Student: The target is a bacterial HMA domain-containing protein: MTKTETFIVEGMSCNGCSSKLKKALEALNGVSEADVVLEGGTVTVQYDPALVTPAQFSEVVDDLGFDLAS

The starting antibody Fv, with heavy (HC) and light (LC) chains each numbered sequentially, is: VH: QVQLVQSGAEVKKPGASVKVSCKASGYTYRSKQINWVRQAPGQGLEWMGWILLSVGFTNYAQKVQGRVTMTADTSTSTAYMDLRSLRSDDTAVYYCARLKGPQREEGISVWGQGTTVTVSS VL: DIVMTQTPLSLSVTPGQPASISCKSSQSLENKNKRANLYWYLQKPGQPPQLLIYKGSNRFSGVPDRFSGSGSGTDFTLKISRVEAEDVGIYYCMQDAGFLETFGQGTKVEIK

Predicted complex (target, then binder):
């Protein structure tokens, strides 16, 4: 079963930053797709809740040096 | 307190490989990104790459892309940097580091003691 | 890669006098929320580097208030209001705005 989680990330200033976040989120086992919009910082993650949790998304955001707003 | 303890100095010949370890100890609770930075004698700092310990995802500097592999063993809290096809200009001190300070007020920035790698014929 | 250019590469300062180090980036490091993806490090003789300033202007824990970071866009400055003997070493700026992190080439600060 695929779920979708949407949240706002702050601290991304260029396409390099958004590309890092997208690739890092998609490296999580259970994430099928991460869509990262640099303008506005909107992140939408499609995932299997049996394999991965939103808390792990926040860990990735923190690990890359960005801030989770919501 | 968080400490990063690195493996000892290495002397290698050109064409060989080196694998440097970086063991994290003490309290660590937020960032699990380990950066590798090297410094050739009399030169500045050169970022080599990082690894996200929890997922094993890596990002490498262009200059070392194709010759470096960064790995982690989460059960021992140890990161590794393997640099292959060594050249004399790879002679440097290699640091592992929690490079970027706090994303929040209680973040951690700490550097390992450094590992000297000498590549000579 | 975002190129980070420091000036000067070396400076010699009389104890108690101010010092100023410039770091210019080839691309903007600033985000919409006014925090810059810019860091300053000091490497004292014989030691690993240590963090001084994170996210453009924030002093890391334990860093004396004579150190200050400022700037925006592509132009950043580290100031030391009164240089002390313990401030000798090489100062580096670093960015994490791009896909790959990069350091400036370093500024050596000596006491004269």

Tutor: All the structures and outcomes here are computed predictions about the interface, not measurements.

Student: What do HC Phe57 to Leu and LC Gly98 to Ser do?

Tutor: Predicted binding is weaker than for the starting design, which stays the running best. Leucine keeps the ring's contacts with target Lys23 and Ala24 but misses Ala27, while LC position 98 loses its backbone hydrogen bond to target Lys20. Either loss could be responsible.

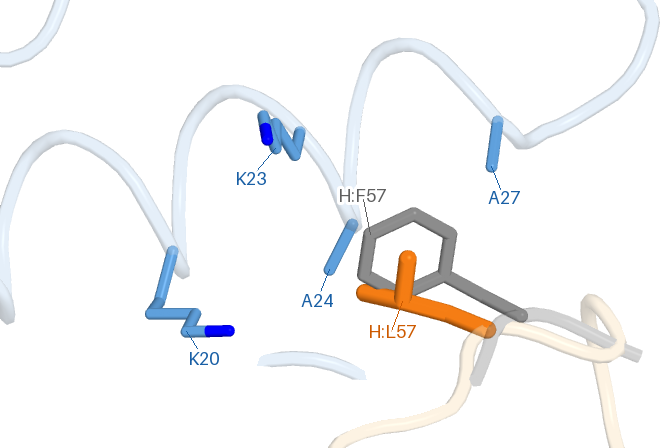
HC Phe57 to Leu, with the old side chain gray, the new one orange, and target Lys20, Lys23, Ala24 and Ala27 blue. Each close-up shows one of several predicted models, with close polar atoms joined by dashes; the text counts only contacts that most of the models share.

Student: How about HC Gln33 to Leu with LC Arg35 to Ser?

Tutor: Predicted affinity is about the same, so neither is kept. A hydrogen bond from HC Gln33 to the target Asp63 backbone disappears, as does LC Arg35's salt bridge to target Asp67. Neither seems essential here.

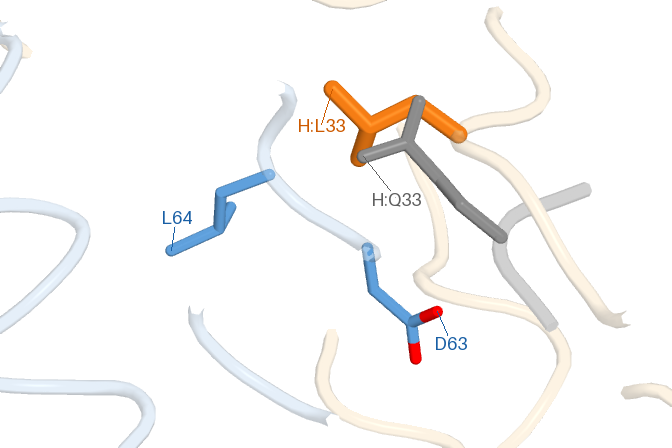
HC Gln33 to Leu beside target Asp63 and Leu64.

Student: And HC Thr58 to Ala with HC Gln103 to Lys?

Tutor: This candidate outperforms in silico and becomes the running best. HC position 58 has no stable contact either way, and HC Lys103 only grazes target Gly65 and Asp67, where glutamine rested against Gly65.

The pose shifts, however. HC Arg30 gains a salt bridge to target Asp67, and the HC Lys32 and Gln33 backbones bond to that of target Asp63, while HC Arg104's salt bridge to target Asp62 is among the losses. The rearrangement may matter more than either new side chain's contacts.

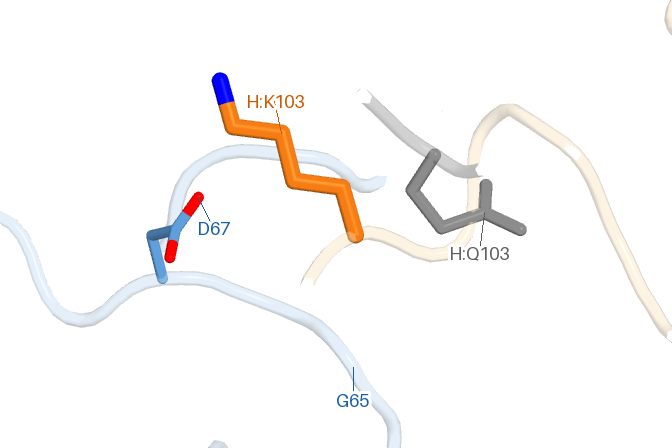
HC Gln103 to Lys near target Gly65 and Asp67, with the old binder laid onto the new pose.

Student: What about LC Ala97 to Leu and LC Phe99 to Asp?

Tutor: Predicted affinity falls, and both are dropped. Leucine keeps the backbone bond to target Gly16 and adds contact with Cys14. Aspartate hydrogen-bonds to target Ser19 and pairs with Lys23, but loses the ring's packing against Lys20. Those polar bonds may not repay the cost of stripping water from a charge.

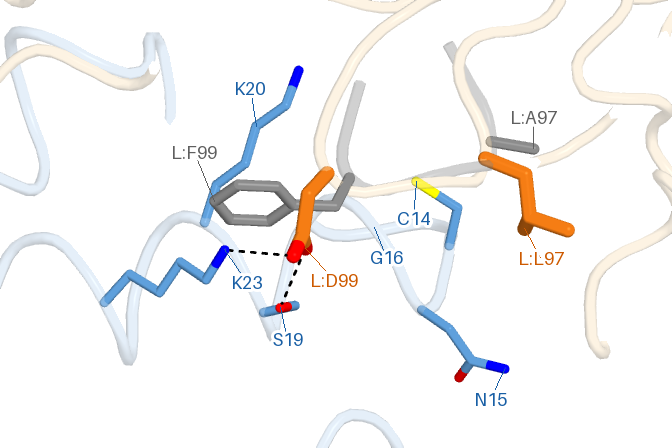
LC Phe99 to Asp and Ala97 to Leu near target Cys14, Gly16, Ser19, Lys20 and Lys23.

Student: What happens with HC Phe57 to Ile and LC Asn31 to Met?

Tutor: Predicted binding hardly changes, so the running best stands. Isoleucine trades target Lys23 for Leu28 while holding Ala24 and Ala27, plausibly a fair exchange on a nonpolar patch. Methionine still touches target Ser13 but lacks asparagine's bond to its backbone.

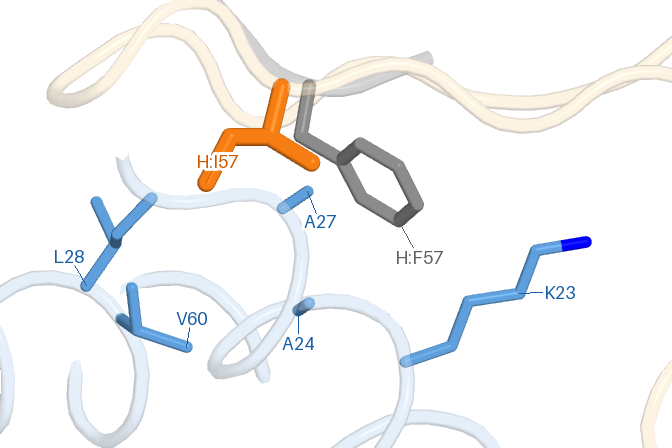
HC Phe57 to Ile beside target Lys23, Ala24, Ala27 and Leu28.

Student: And HC Ser31 to Asn, HC Val55 to Ile and LC Asn31 to Asp?

Tutor: This candidate is expected to be a stronger binder, and all three carry forward. HC Asn31 makes a backbone bond with target Asp62, which serine only brushed. HC Ile55 exchanges target Glu59 for Leu28 and retains Val60, giving a hydrophobic side chain more fitting neighbors. LC Asp31 stays against target Ser13 but loses the hydrogen bond. No single mutation can take the credit.

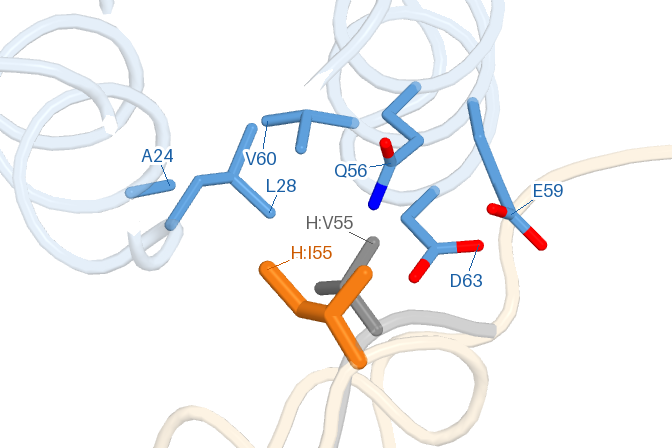
HC Val55 to Ile near target Leu28, Glu59 and Val60.

Student: How do HC Arg30 to Ser and LC Ala97 to His fare?

Tutor: The pair is predicted to destabilize the complex and is set aside. Serine loses arginine's salt bridge to target Asp67 and its bond to the Phe66 backbone. Histidine keeps alanine's contacts with target Cys14 and Gly16, so the missing arginine looks the likelier cause.

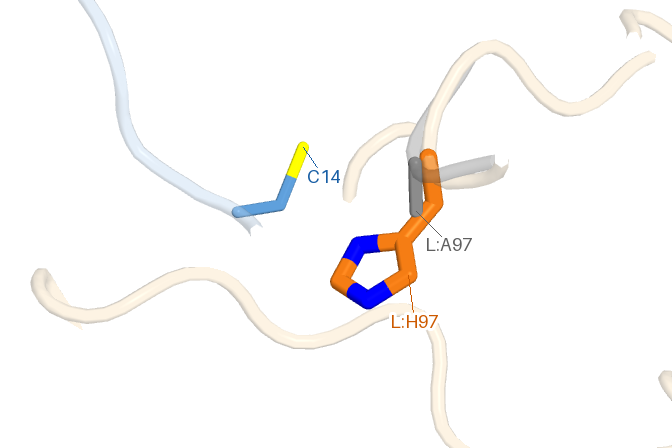
LC Ala97 to His beside target Cys14.

Student: What about HC Asn31 to Val with LC Phe99 to Asp?

Tutor: It underperforms the running best in silico. Valine gives up the backbone bond with target Asp62. Aspartate offers only a hydrogen bond to target Ser19, where the ring covered Ser19, Lys20 and Lys23. Both losses may contribute.

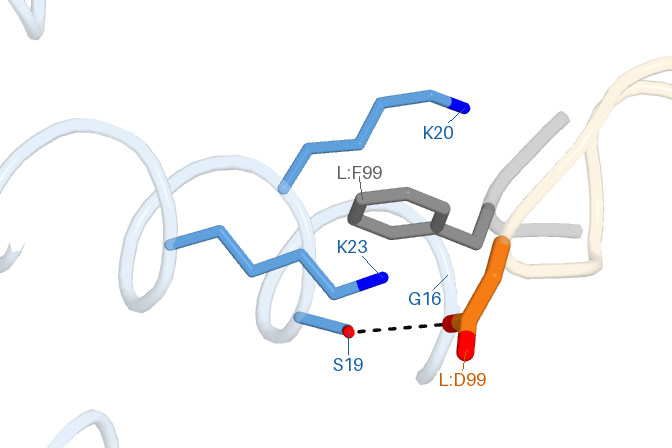
LC Phe99 to Asp near target Ser19, Lys20 and Lys23.

Student: And HC Ser54 to Gly with LC Gly98 to Asp?

Tutor: Predicted affinity falls sharply, so neither stays. Without the serine side chain, HC position 54 loses contact with target Glu59 and holds Asp63 through its backbone alone. LC Asp98 merely skims target Gly16, and LC Glu101 loses its salt bridge to target Lys20, perhaps disturbed by the added negative charge.

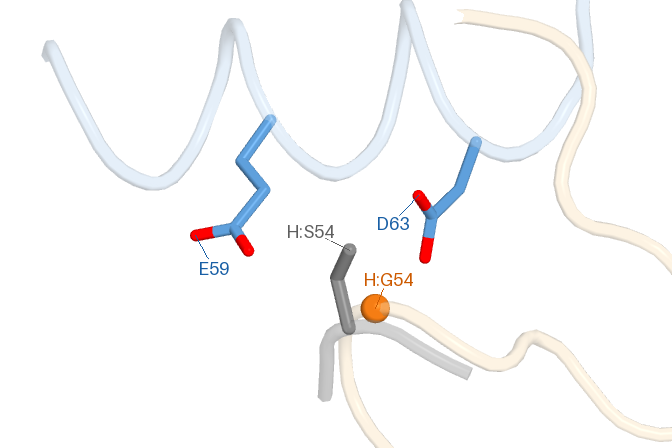
HC Ser54 to Gly beside target Glu59 and Asp63.

Student: What comes of HC Gln33 to Thr and HC Phe57 to Glu?

Tutor: Predicted binding is much weaker, and the running best holds. Threonine still bonds to the target Asp63 backbone. Glutamate forms a salt bridge with target Lys23 but leaves Ala24 and brings a charge against Ala27, which probably suits this nonpolar surface poorly.

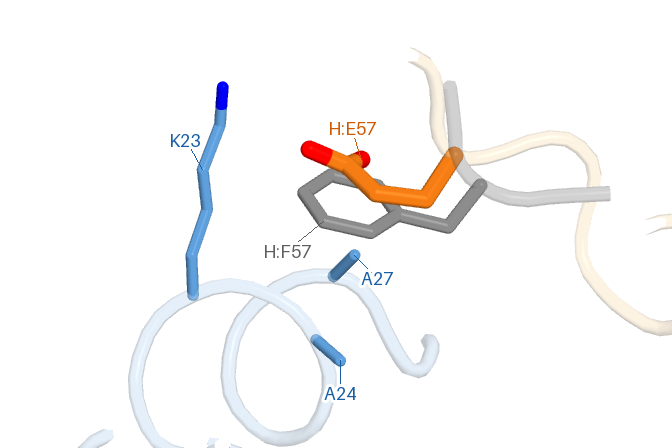
HC Phe57 to Glu near target Lys23, Ala24 and Ala27.

Student: How about HC Arg30 to Lys, HC Leu52 to Lys and LC Phe99 to Gly?

Tutor: The candidate is expected to be a far weaker binder and is discarded. Its pose is too uncertain to read contacts from. Previously, HC Arg30 bonded to target Phe66 and Asp67, HC Leu52 lay against target Asp63 and Leu64, and LC Phe99 covered the helix around target Lys20. Lost hydrophobic packing is a plausible cause.

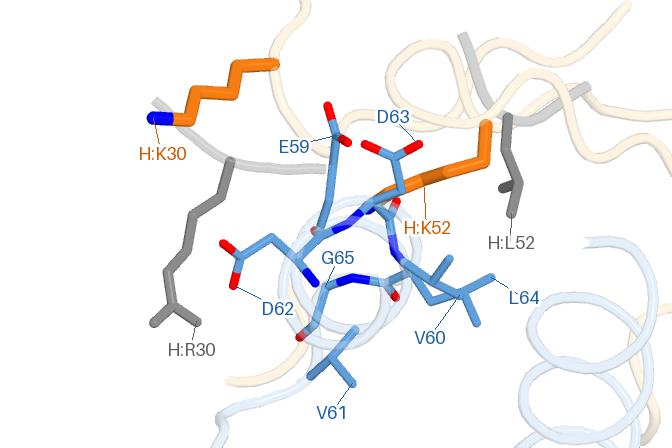
HC Leu52 to Lys and Arg30 to Lys, laid onto the earlier pose near target Asp62, Asp63 and Leu64.

Student: And HC Leu53 to Tyr with HC Ile55 to Trp?

Tutor: Predicted affinity falls, so both are left behind. Tyrosine loses leucine's faint contact with target Asp63. Tryptophan keeps target Leu28 and Val60 and adds Gln56 and Glu59, but HC Ser54 loses its hydrogen bonds to target Asp63. Bulkier neighbors may push that serine out of place.

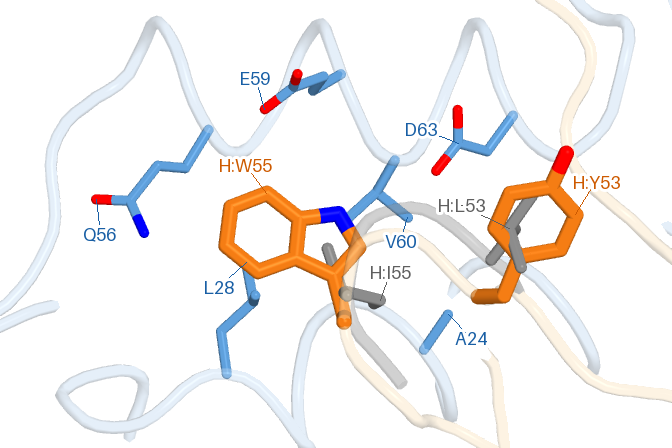
HC Ile55 to Trp and Leu53 to Tyr near target Leu28, Gln56, Glu59, Val60 and Asp63.

Student: What do LC Lys32 to Ile and LC Asn37 to Val do?

Tutor: They are predicted to stabilize the complex, giving a new running best. Where lysine had no lasting contact, isoleucine nestles against target Ser13 and Leu38 and makes a backbone bond with Ser13. Valine swaps a hydrogen bond to target Ser13 for packing against Cys14. The added nonpolar contact probably helps, as may new bonds from LC Asp31, LC Asp96 and HC Leu53 to target Ser13, Lys20 and Asp63, respectively.

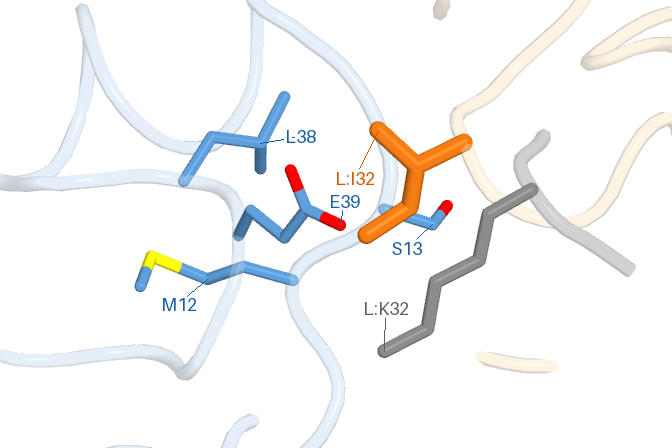
LC Lys32 to Ile beside target Ser13 and Leu38.

Student: What about HC Lys32 to Arg and LC Phe99 to Glu?

Tutor: Predicted affinity holds level, and neither is adopted. Arginine pairs with target Glu59 and Asp63 instead of Asp62. Glutamate loses target Lys20 but both touches and bonds to Ser19 and Lys23. Its extra length over aspartate may preserve more packing, or the HC gains may offset a loss.

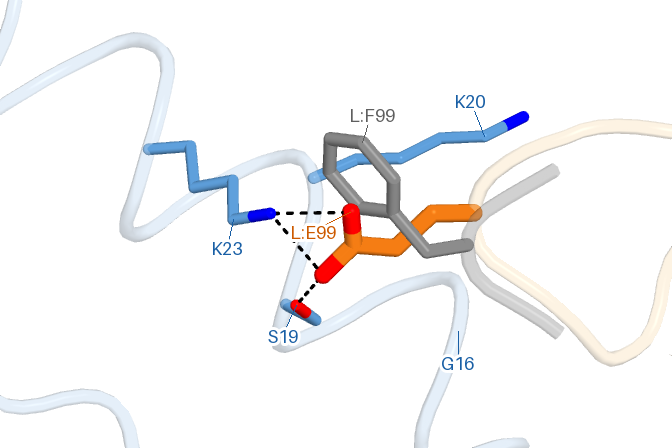
LC Phe99 to Glu near target Ser19, Lys20 and Lys23.

Student: And HC Arg30 to Glu, HC Arg104 to Leu and LC Phe99 to Ser?

Tutor: This candidate greatly underperforms in silico and is dropped. HC Arg30 had little contact left to lose. Leucine replaces HC Arg104's contacts along target Leu64, Gly65 and Phe66 with a backbone bond to Asp67, and serine reaches only target Gly16. HC Lys32 also releases target Asp62 and Asp63, so the damage seems widespread.

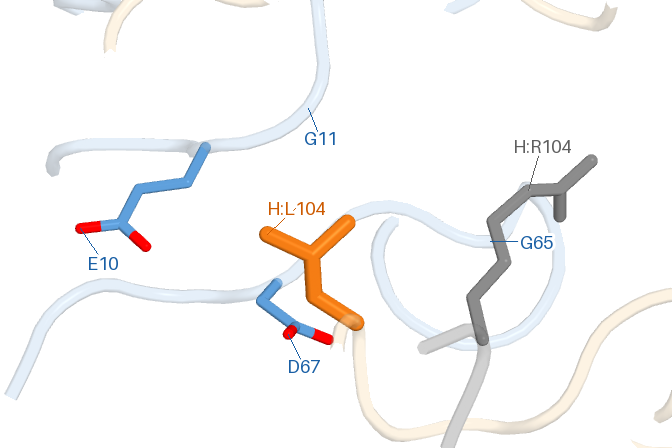
HC Arg104 to Leu near target Gly65 and Asp67, with the old binder laid onto the new pose.

Student: How do HC Leu52 to Gln and LC Ala97 to Leu fare?

Tutor: Predicted binding is far weaker than for the running best. Glutamine keeps target Asp63 but loses Leu64, and HC Lys32 loses its bonds to target Asp62. LC Leu97 adds contact with target Cys14. This suggests HC position 52 needs to be nonpolar, though the LC mutation may share the blame.

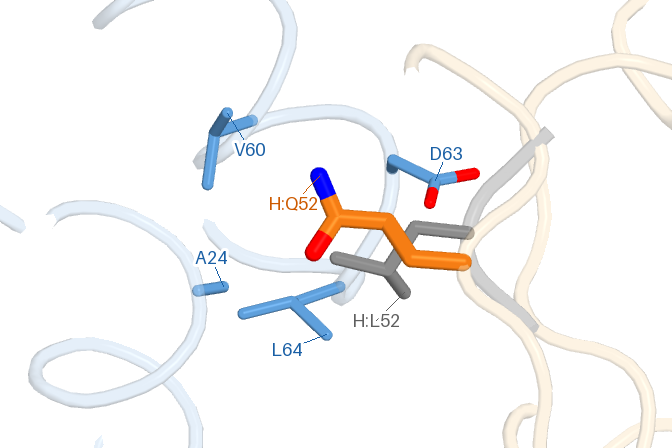
HC Leu52 to Gln beside target Asp63 and Leu64.

Student: What about HC Gln33 to Phe, LC Ala97 to Leu and LC Phe99 to Asp?

Tutor: Predicted affinity falls steeply, and none is kept. HC Phe33 reaches target Lys20 and Leu64 but forfeits the backbone bond with Asp63. Leucine again meets target Cys14, while aspartate replaces the ring's packing with just a salt bridge to target Lys23. HC Lys32 and Leu53 lose bonds to target Asp62 and Asp63, respectively, which may outweigh the new packing.

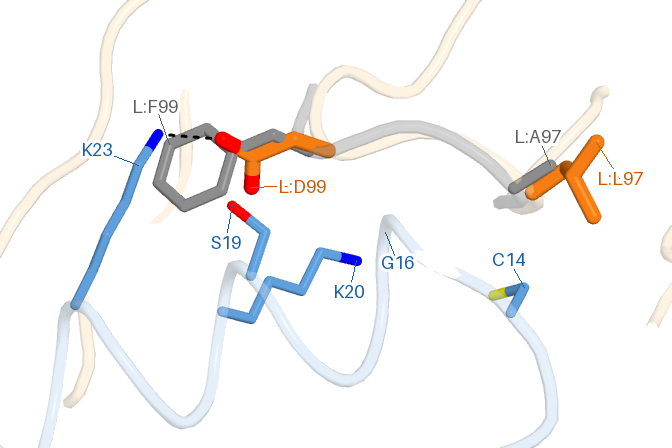
LC Phe99 to Asp and Ala97 to Leu near target Cys14, Ser19, Lys20 and Lys23.

Student: And HC Lys100 to Pro with HC Arg104 to Gly?

Tutor: The candidate roughly ties in silico, leaving the running best in place. HC position 100 has no stable contact either way. Glycine sheds arginine's contacts with target Leu64, Gly65 and Phe66, but also removes a positive charge near target Lys20. That relief, plus a restored salt bridge from HC Arg30 to target Asp67, may compensate.

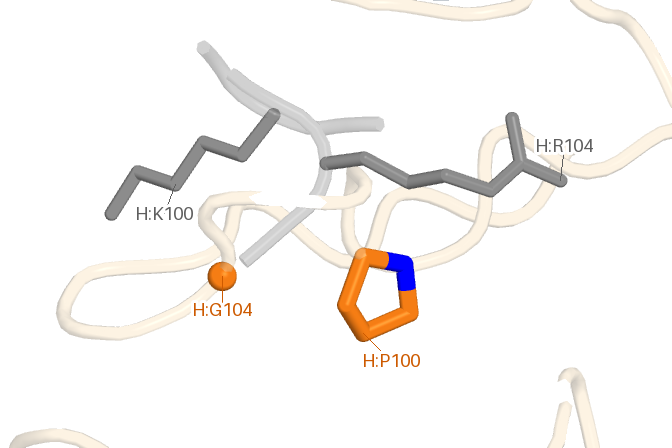
HC Arg104 to Gly and Lys100 to Pro, with the old binder laid onto the new pose.

Student: Which design is best overall?

Tutor: The one carrying HC Ser31 to Asn, Val55 to Ile, Thr58 to Ala and Gln103 to Lys, with LC Asn31 to Asp, Lys32 to Ile and Asn37 to Val. Its interface is confidently modelled, and it is expected to be a much stronger binder than the start: VH: QVQLVQSGAEVKKPGASVKVSCKASGYTYRNKQINWVRQAPGQGLEWMGWILLSIGFANYAQKVQGRVTMTADTSTSTAYMDLRSLRSDDTAVYYCARLKGPKREEGISVWGQGTTVTVSS VL: DIVMTQTPLSLSVTPGQPASISCKSSQSLEDINKRAVLYWYLQKPGQPPQLLIYKGSNRFSGVPDRFSGSGSGTDFTLKISRVEAEDVGIYYCMQDAGFLETFGQGTKVEIK

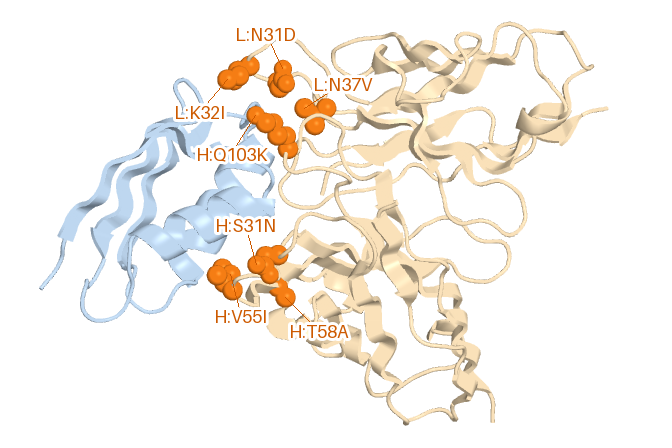
The final complex, with the target pale blue, the binder pale orange and the mutated side chains as orange spheres.

Student: So what does this target want from a binder?

Tutor: The mutations came in groups, so individual preferences are inferences. The predictions favor a bonding network around target Asp62 and Asp63: a positive side chain at HC 32, serine's hydroxyl at HC 54, and backbone bonds from HC 33 and 53. Beside it, they favor hydrophobic HC Leu52, Ile55 and Phe57 over target Leu64, Val60, Leu28, Ala24 and Ala27.

On the LC, they favor nonpolar Ile32 and Val37 near target Ser13, Cys14 and Leu38, acidic LC Asp96 and Glu101 around target Lys20, and LC Phe99 along that helix, although glutamate there is tolerated in one combination. HC Arg104 appears replaceable despite its many contacts.

They argue against polar or charged residues at HC 52 and 57, large aromatics at HC 53 and 55 together, enlarging LC 97 or 98, and short side chains at LC 99.